# Designing an antibody Fv against desulfoferrodoxin

The target is bacterial desulfoferrodoxin: MTKAVEFYKCSLCGNVVEKIINGGGELVCCGQAMNLLKANSSDGAGEKHVPAVEVNGNVVSVKVGSVEHPMTEEHHIAFVVLVTEKTVQRVDLPHTGKPEAVFTLADDDKAVAAYEYCNLHGLWVAEI

The starting Fv, numbered sequentially along each chain, is: VH: EVQLLESGPELVRLGASVKVSCKASGYDIVYWSTYWVKQSHGKSLEWIGYIYAAGRKESYNQKFKGKATLTVDKSSSTAFMHLNSLTSEDSAVYYCARLLLDSEVPEPEAYWGQGTSVTVSS VL: DIVMTQAAPSVPVTPGESVSISCRSSKSLLDSFGNTVLYWFLQRPGQSPQLLIYRVSNRFSGVPDRFSGSGSGTAFTLRISKVEAEDVGVYYCMQNLKEPLTFGGGTKLDVK

Here is the predicted structure of the unmutated complex.
């Protein structure tokens, strides 16, 4: 259960939240239920959005994607999440930087999946 | 260097199936979309679909849903197109291609296989 | 589906002359990012298609500058100045705005 995370989005205001503990209730924003984001489901190009992951020892490098995604105020990668067997780690990205993040694993930990969120094309995942 | 090498010509019976292969070299096929395009003799090009294996994402032209199935085998670096229930209208040259034509990519990519002739005989 | 129409199935040309090939789409090819997603491919005899022009007017890498593209909205033109013998083949326009991706019927450049 360190293999996947749940993100929800409000279609009215754009709030994105992670449900860390599933209590069974309905998430509501702006007077309506929030939408569970399904990874890899939008019409964006996979080459720009599916995280490209490289593991070197305890260092996990994530680039978005194998073709570099635009980083502008209008169209950018907002954050990258690494899921490990023991942790969930997030790097927030400025829209003026490169669409990449670097993570460090503890010695007895293993990377499982990397997620990224594009402000126009939603949630994307690569399993490791 | 990027290359796509398709399987050789196929002569197949009406109602049978065929599997066309497209071996990619010079890159990891899992991280690039592979497109399939049909060209009947003397006719234009028709898009069949594409597969992007890393994201488990595929898309088909509605005309070919149920006719064509696209897969990728990472270990052999090969994309496959399976055509079922062949008719004379399936006789064509079939191309695989690595295309990146997204409007926000500054420079597109276009690499084509050499084409596979499929002939359906009665 | 977006219909791509190339009204001329062939165009005769003498080497050294210029030629224009027309393509029309059934709807505007302008996307939400301000790009017009119209592409031109050449298929020489016995060969695979090759990309010539992307997004209306941009020459793909390695394409000679005698090839140029223009147009907007629903009407597009590929111009070949000073046609050479190697330019023989069938020219296709294609749209990438909406799936299914669609090609024009092709225009054969009949040199001599």

All structures and effects described here are computed predictions, and none has been checked by experiment.

1. Problem: Heavy-chain W32 rests against target E47 and V67, while heavy-chain Y52 contacts target G46, E47 and V50 and hydrogen-bonds to the G46 backbone. What happens with W32H and Y52S together? Solution: The variant ranks far worse than the starting design, which remains the reference. No reliable binding arrangement emerges, so there are no new contacts to inspect. Shrinking two large aromatic side chains probably removes too much packing, but their separate effects are unknown.

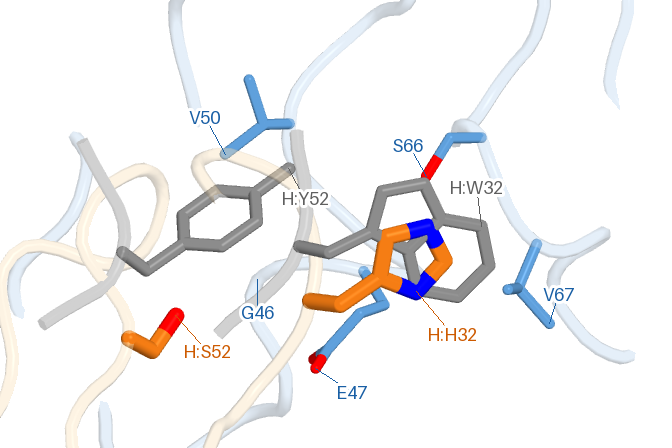
Heavy-chain W32H and Y52S, with old side chains in gray, new ones in orange, and target G46, E47, V50, S66 and V67 in blue. The close-ups each come from a single predicted structure, whose polar contacts are dashed; the text counts only contacts that most of the models share.

2. Problem: Heavy-chain Y31 hydrogen-bonds through its backbone to target S66, and light-chain E99 has no lasting contact with the target. What do heavy-chain Y31R and light-chain E99R do? Solution: The pair is predicted to boost binding, and this variant becomes the reference. Heavy-chain R31 hydrogen-bonds to the backbone of target V50, and light-chain R99 forms a salt bridge with target D43. Long, positive side chains plausibly suit a site with several acidic residues and accessible backbone carbonyls, though this variant cannot apportion the gain.

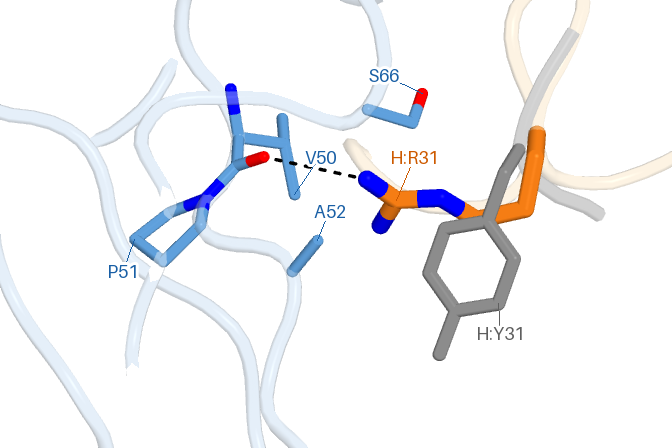
Heavy-chain Y31R beside target V50, P51, A52 and S66.

3. Problem: Heavy-chain E104, in CDR-H3, forms a salt bridge with target K48, lies against P70 and hydrogen-bonds to H75. How does E104D, with the same charge on a shorter side chain, compare? Solution: It is predicted to weaken binding. D104 keeps the salt bridge and hydrogen bond but no longer contacts target P70. The extra methylene of glutamate seems to supply useful reach and packing.

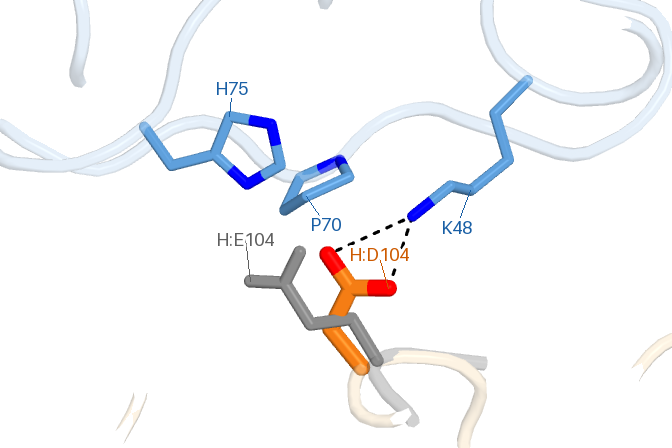
Heavy-chain E104D with target K48, P70 and H75.

4. Problem: Heavy-chain Y52, in CDR-H2, spreads over target G46, E47 and V50 and hydrogen-bonds to the G46 backbone. What follows from Y52L? Solution: This variant ranks better and becomes the reference. L52 keeps only the packing against target G46, so the contacts do not explain the gain. Perhaps a medium-sized hydrophobic side chain fits more comfortably against this loop than an aromatic ring does.

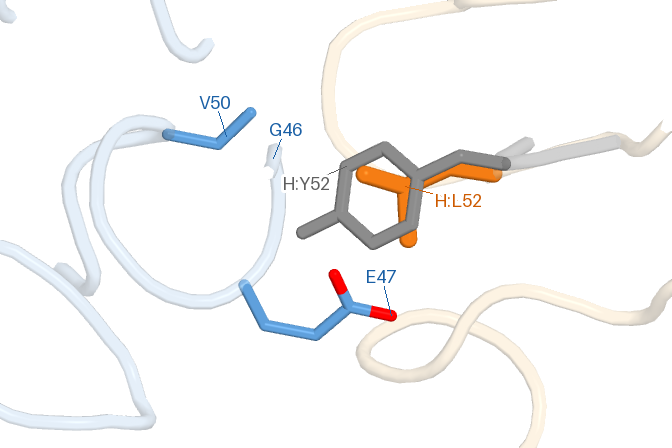
Heavy-chain Y52L near target G46, E47 and V50.

5. Problem: Heavy-chain V105, in CDR-H3, only grazes target K48 and V67. What does the much larger side chain of V105W bring? Solution: The mutation is expected to hurt binding. W105 settles against target V67, but heavy-chain L100 loses its contact with target E47. The bulky ring may make its own contact at the cost of disturbing the rest of the loop.

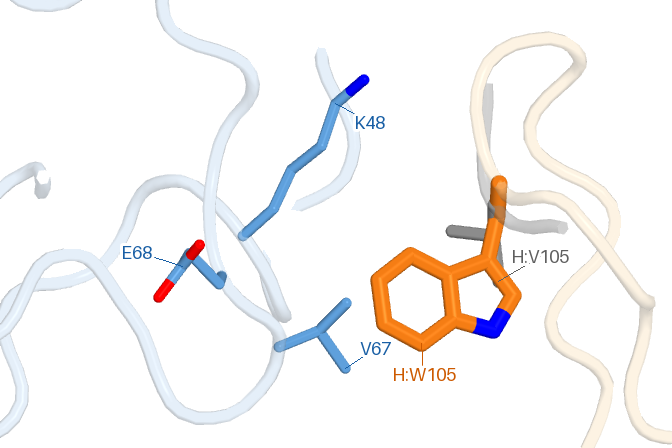
Heavy-chain V105W alongside target K48, V67 and E68.

6. Problem: Light-chain F33, in CDR-L1, leans on target H75 and L120. What is the effect of F33L, which trades the ring for a branched side chain? Solution: The variant ranks about the same, and the reference keeps F33. L33 contacts the same target residues, suggesting that this patch accepts a hydrophobic partner whether or not it is aromatic.

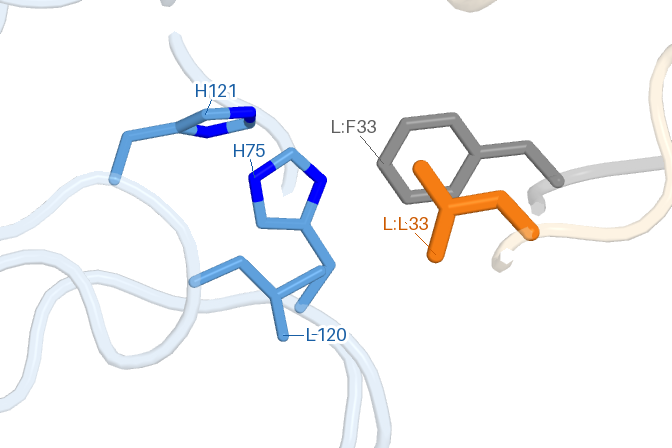
Light-chain F33L with target H75, L120 and H121.

7. Problem: Heavy-chain R56 forms a salt bridge with target E127. Heavy-chain E104 forms one with target K48, contacts P70 and H75, and hydrogen-bonds to H75. How do the neutral replacements R56Q and E104S fare? Solution: Together they are predicted to diminish binding. Q56 has no persistent target partner, and S104 makes only a hydrogen bond to target K48. The lost charge pairs and packing are the likely cause, although the share of each mutation is unknown.

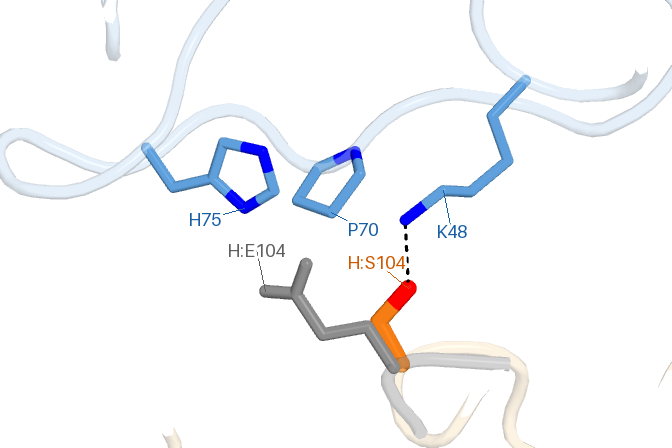
Heavy-chain E104S near target K48, P70 and H75.

8. Problem: Heavy-chain A54, in CDR-H2, makes only glancing contact with target V50. What happens when A54G removes its methyl group? Solution: The variant ranks worse. G54 merely brushes target V50, V125 and A126, while heavy-chain R31 loses its hydrogen bonds to target S66 and the backbones of V50 and P51. Glycine may loosen CDR-H2 and unsettle the neighboring loop, so a residue with little contact of its own can still matter.

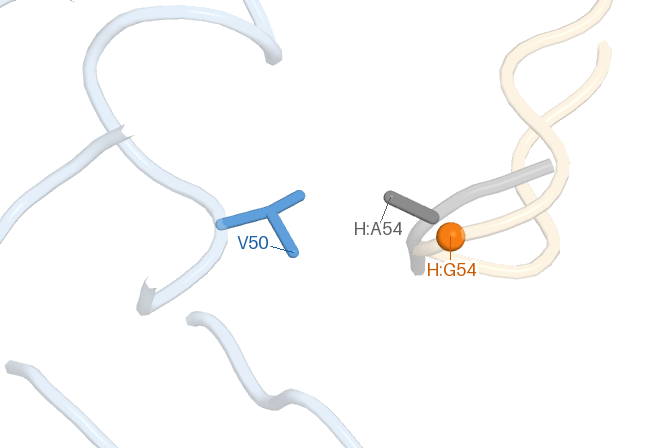
Heavy-chain A54G beside target V50.

9. Problem: In the reference, heavy-chain R31 hydrogen-bonds to target S66 and the backbones of V50 and P51, and it contacts A52. Heavy-chain L99 scarcely reaches target E47. What comes of the reversion R31Y combined with L99E? Solution: The pair is predicted to weaken binding greatly. Y31 lies against target A52 and S66 without the hydrogen bonds of arginine, and heavy-chain E99 remains in marginal contact with target E47. Both the missing bonds and a new negative charge near that glutamate could contribute, and the variant does not separate them.

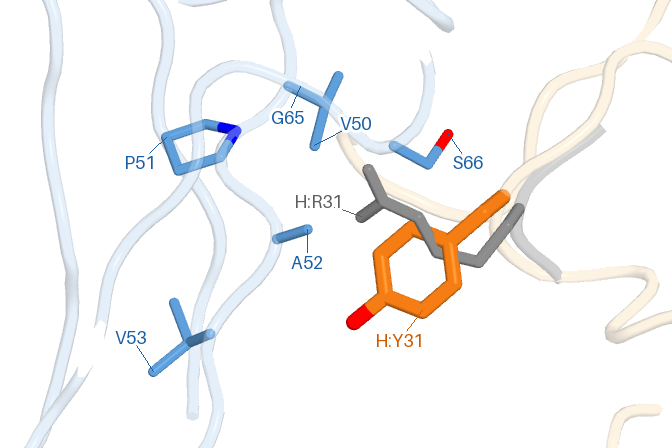
Heavy-chain R31Y with target V50, P51, A52 and S66.

10. Problem: Heavy-chain G55, in CDR-H2, hydrogen-bonds through its backbone to target N40. How does the design respond to G55Y? Solution: It ranks far worse, and the complex is no longer modelled with confidence. A likely reading is that the space near target N40 cannot hold so large a ring, though there are no dependable contacts to confirm this.

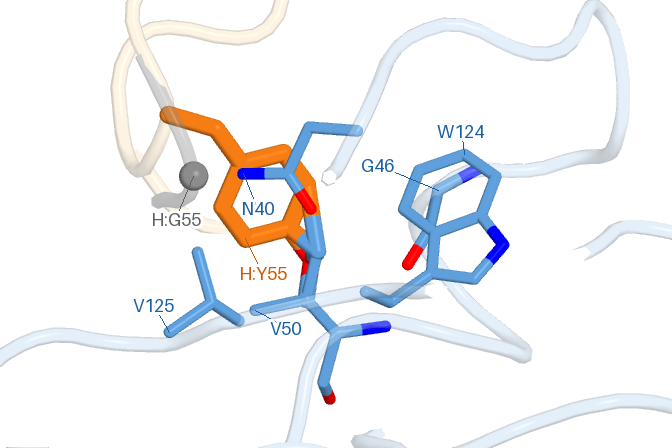
Heavy-chain G55Y with target N40, G46, V50, W124 and V125.

11. Problem: Heavy-chain A54 sits just within reach of target V50. What does A54T, which adds a branch and a hydroxyl group, do? Solution: It is expected to hurt binding. T54 still only skims target V50, so the contacts offer no explanation. Since glycine also ranks worse, alanine may simply suit the shape of this loop better than either alternative.

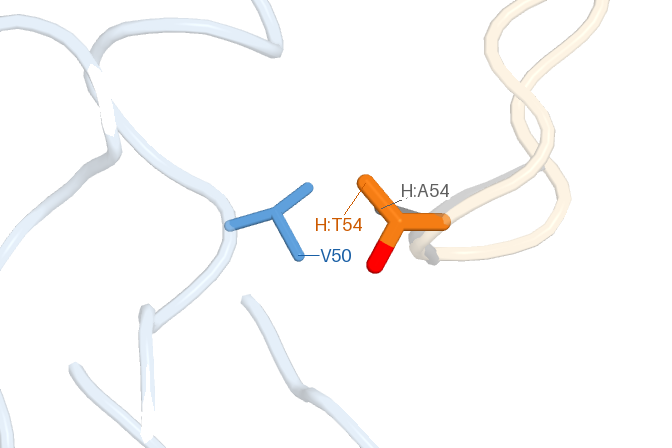
Heavy-chain A54T next to target V50.

12. Problem: Heavy-chain G55 has its backbone hydrogen bond to target N40, and heavy-chain L100 presses against target E47 and V67. Where do G55T and L100I leave the design? Solution: Predicted binding is about unchanged, and neither mutation is kept. T55 contacts target N40 and W124 without the hydrogen bond, and I100 keeps the partners of leucine. Heavy-chain W32 and V105 gain contact with target S66 and V67, respectively. Meanwhile, heavy-chain R56 loses its salt bridge to target E127, heavy-chain K57 its hydrogen bond to the target N40 backbone, and heavy-chain D102 its contact with target A45. The gains and losses appear to cancel.

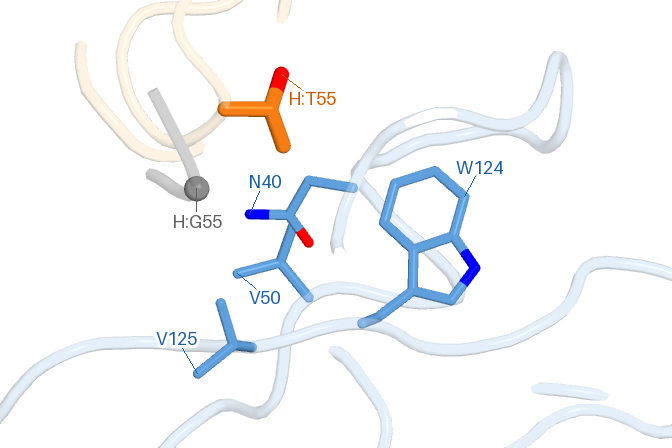
Heavy-chain G55T near target N40, V50, W124 and V125.

13. Problem: Light-chain F33 sits against target H75 and L120. What does adding a hydroxyl group through F33Y change? Solution: The variant ranks about level with the reference, which stays as it is. Y33 keeps that packing and adds a hydrogen bond to target H121. The new bond may only repay the cost of taking the hydroxyl out of water.

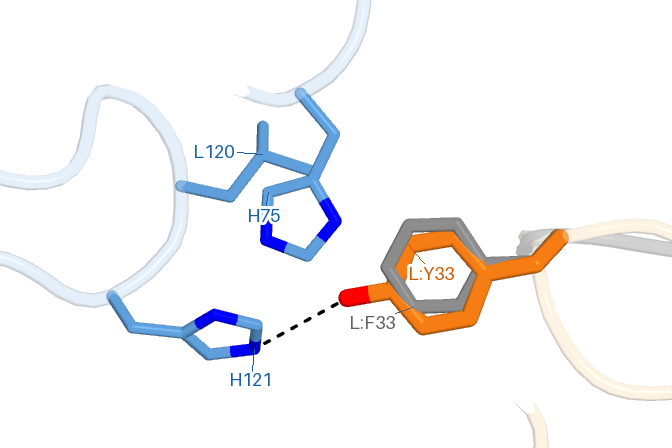
Light-chain F33Y beside target H75, L120 and H121.

14. Problem: Heavy-chain E104 pairs with target K48, contacts P70 and H75, and hydrogen-bonds to H75, while light-chain F33 touches target H75 and L120. How do heavy-chain E104D and light-chain F33Y behave together? Solution: They are predicted to diminish binding. D104 retains only the salt bridge, and Y33 contacts target L120 and hydrogen-bonds to H121, so neither holds target H75 any longer. Because E104D ranks worse alone and F33Y alone makes little difference, the shorter acid is the likelier cause.

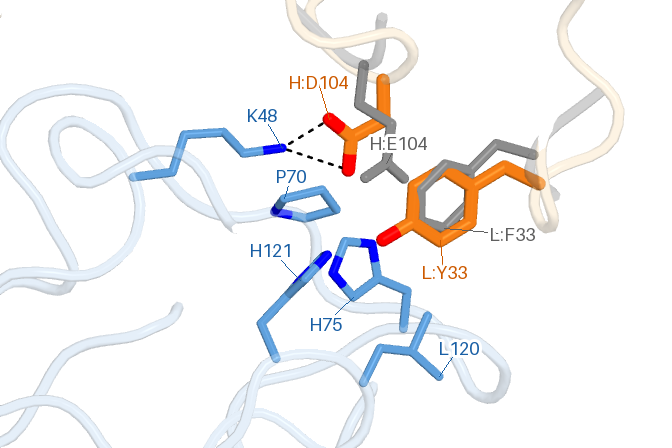
Heavy-chain E104D and light-chain F33Y with target K48, P70, H75, L120 and H121.

15. Problem: Heavy-chain D102, in CDR-H3, nestles against target A45 and K48 and forms a salt bridge with K48. What is the result of D102A? Solution: The variant ranks worse. A102 is left with only a faint contact to target A45. Target K48 apparently benefits from an acidic partner here even when heavy-chain E104 is present.

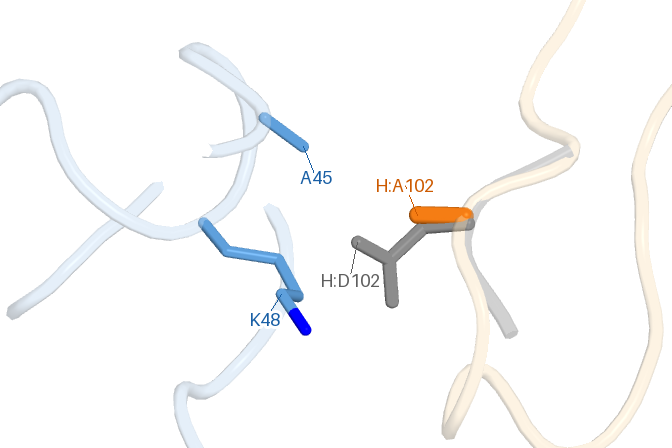
Heavy-chain D102A alongside target A45 and K48.

16. Problem: Heavy-chain G55 meets target N40 through a backbone hydrogen bond. What happens when G55A adds a methyl group? Solution: The mutation is predicted to strengthen binding, and the variant becomes the reference. A55 keeps the hydrogen bond and also rests against target N40, although heavy-chain K57 loses its hydrogen bond to the N40 backbone. Alanine seems small enough to add packing while preserving the backbone bond, which is lost in the threonine variant, whereas tyrosine is probably too large.

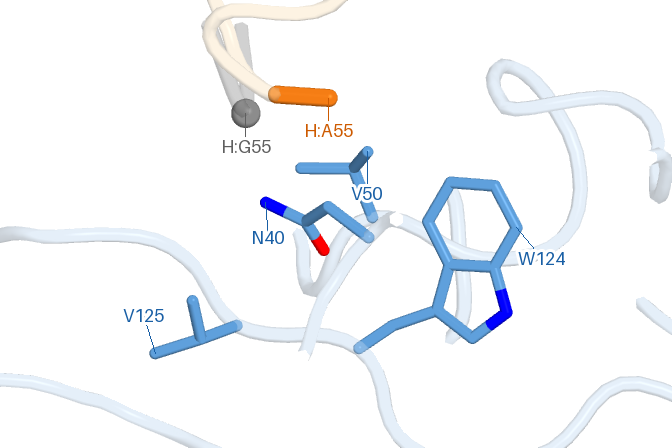
Heavy-chain G55A with target N40, V50, W124 and V125.

The best design overall is variant 16, which carries heavy-chain Y31R, Y52L and G55A together with light-chain E99R. It ranks far better than the starting design, and its interface is predicted with confidence.

Its sequence is: VH: EVQLLESGPELVRLGASVKVSCKASGYDIVRWSTYWVKQSHGKSLEWIGYILAAARKESYNQKFKGKATLTVDKSSSTAFMHLNSLTSEDSAVYYCARLLLDSEVPEPEAYWGQGTSVTVSS VL: DIVMTQAAPSVPVTPGESVSISCRSSKSLLDSFGNTVLYWFLQRPGQSPQLLIYRVSNRFSGVPDRFSGSGSGTAFTLRISKVEAEDVGVYYCMQNLKRPLTFGGGTKLDVK

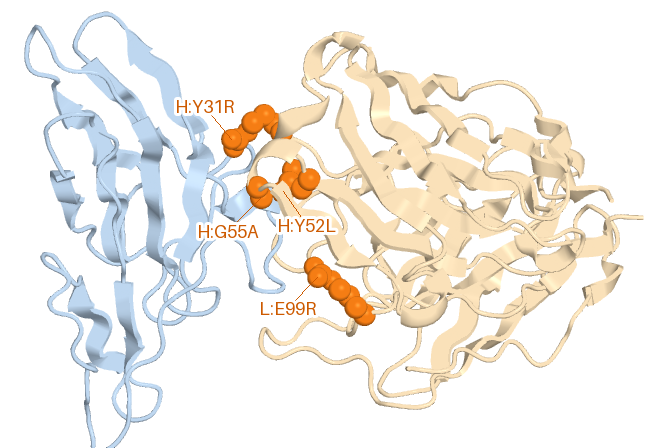
The whole final complex, with the target in pale blue, the binder in pale orange, and the side chains that differ from the start as orange spheres.

Against this target, the predictions favor acidic side chains around target K48: aspartate at heavy-chain 102 and glutamate at heavy-chain 104, where the longer acid also reaches target P70 and H75. Elsewhere they favor basic ones. Heavy-chain R31 hydrogen-bonds to target V50, P51 and S66, and light-chain R99 ends up against target D43, hydrogen-bonded to its backbone. Heavy-chain R56 pairs with target E127. The support for each of these arginines comes only from paired mutations.

Around target E47 and V67, the modelled interface rests on hydrophobic packing from heavy-chain W32 and L100, with heavy-chain S33 hydrogen-bonding to E47. In CDR-H2, the predictions favor modest side chains: leucine at heavy-chain 52 and alanine at 54 and 55. Light-chain 33 is more permissive, with phenylalanine, leucine and tyrosine ranking alike against target H75 and L120.

The predictions argue against shortening or neutralizing the CDR-H3 acids, placing a bulky ring at heavy-chain 55 or 105, and replacing heavy-chain A54 with glycine or threonine. They also strongly disfavor the heavy-chain combinations W32H with Y52S and R31Y with L99E. An added contact is not by itself expected to help, so weigh each one against what the neighboring residues lose.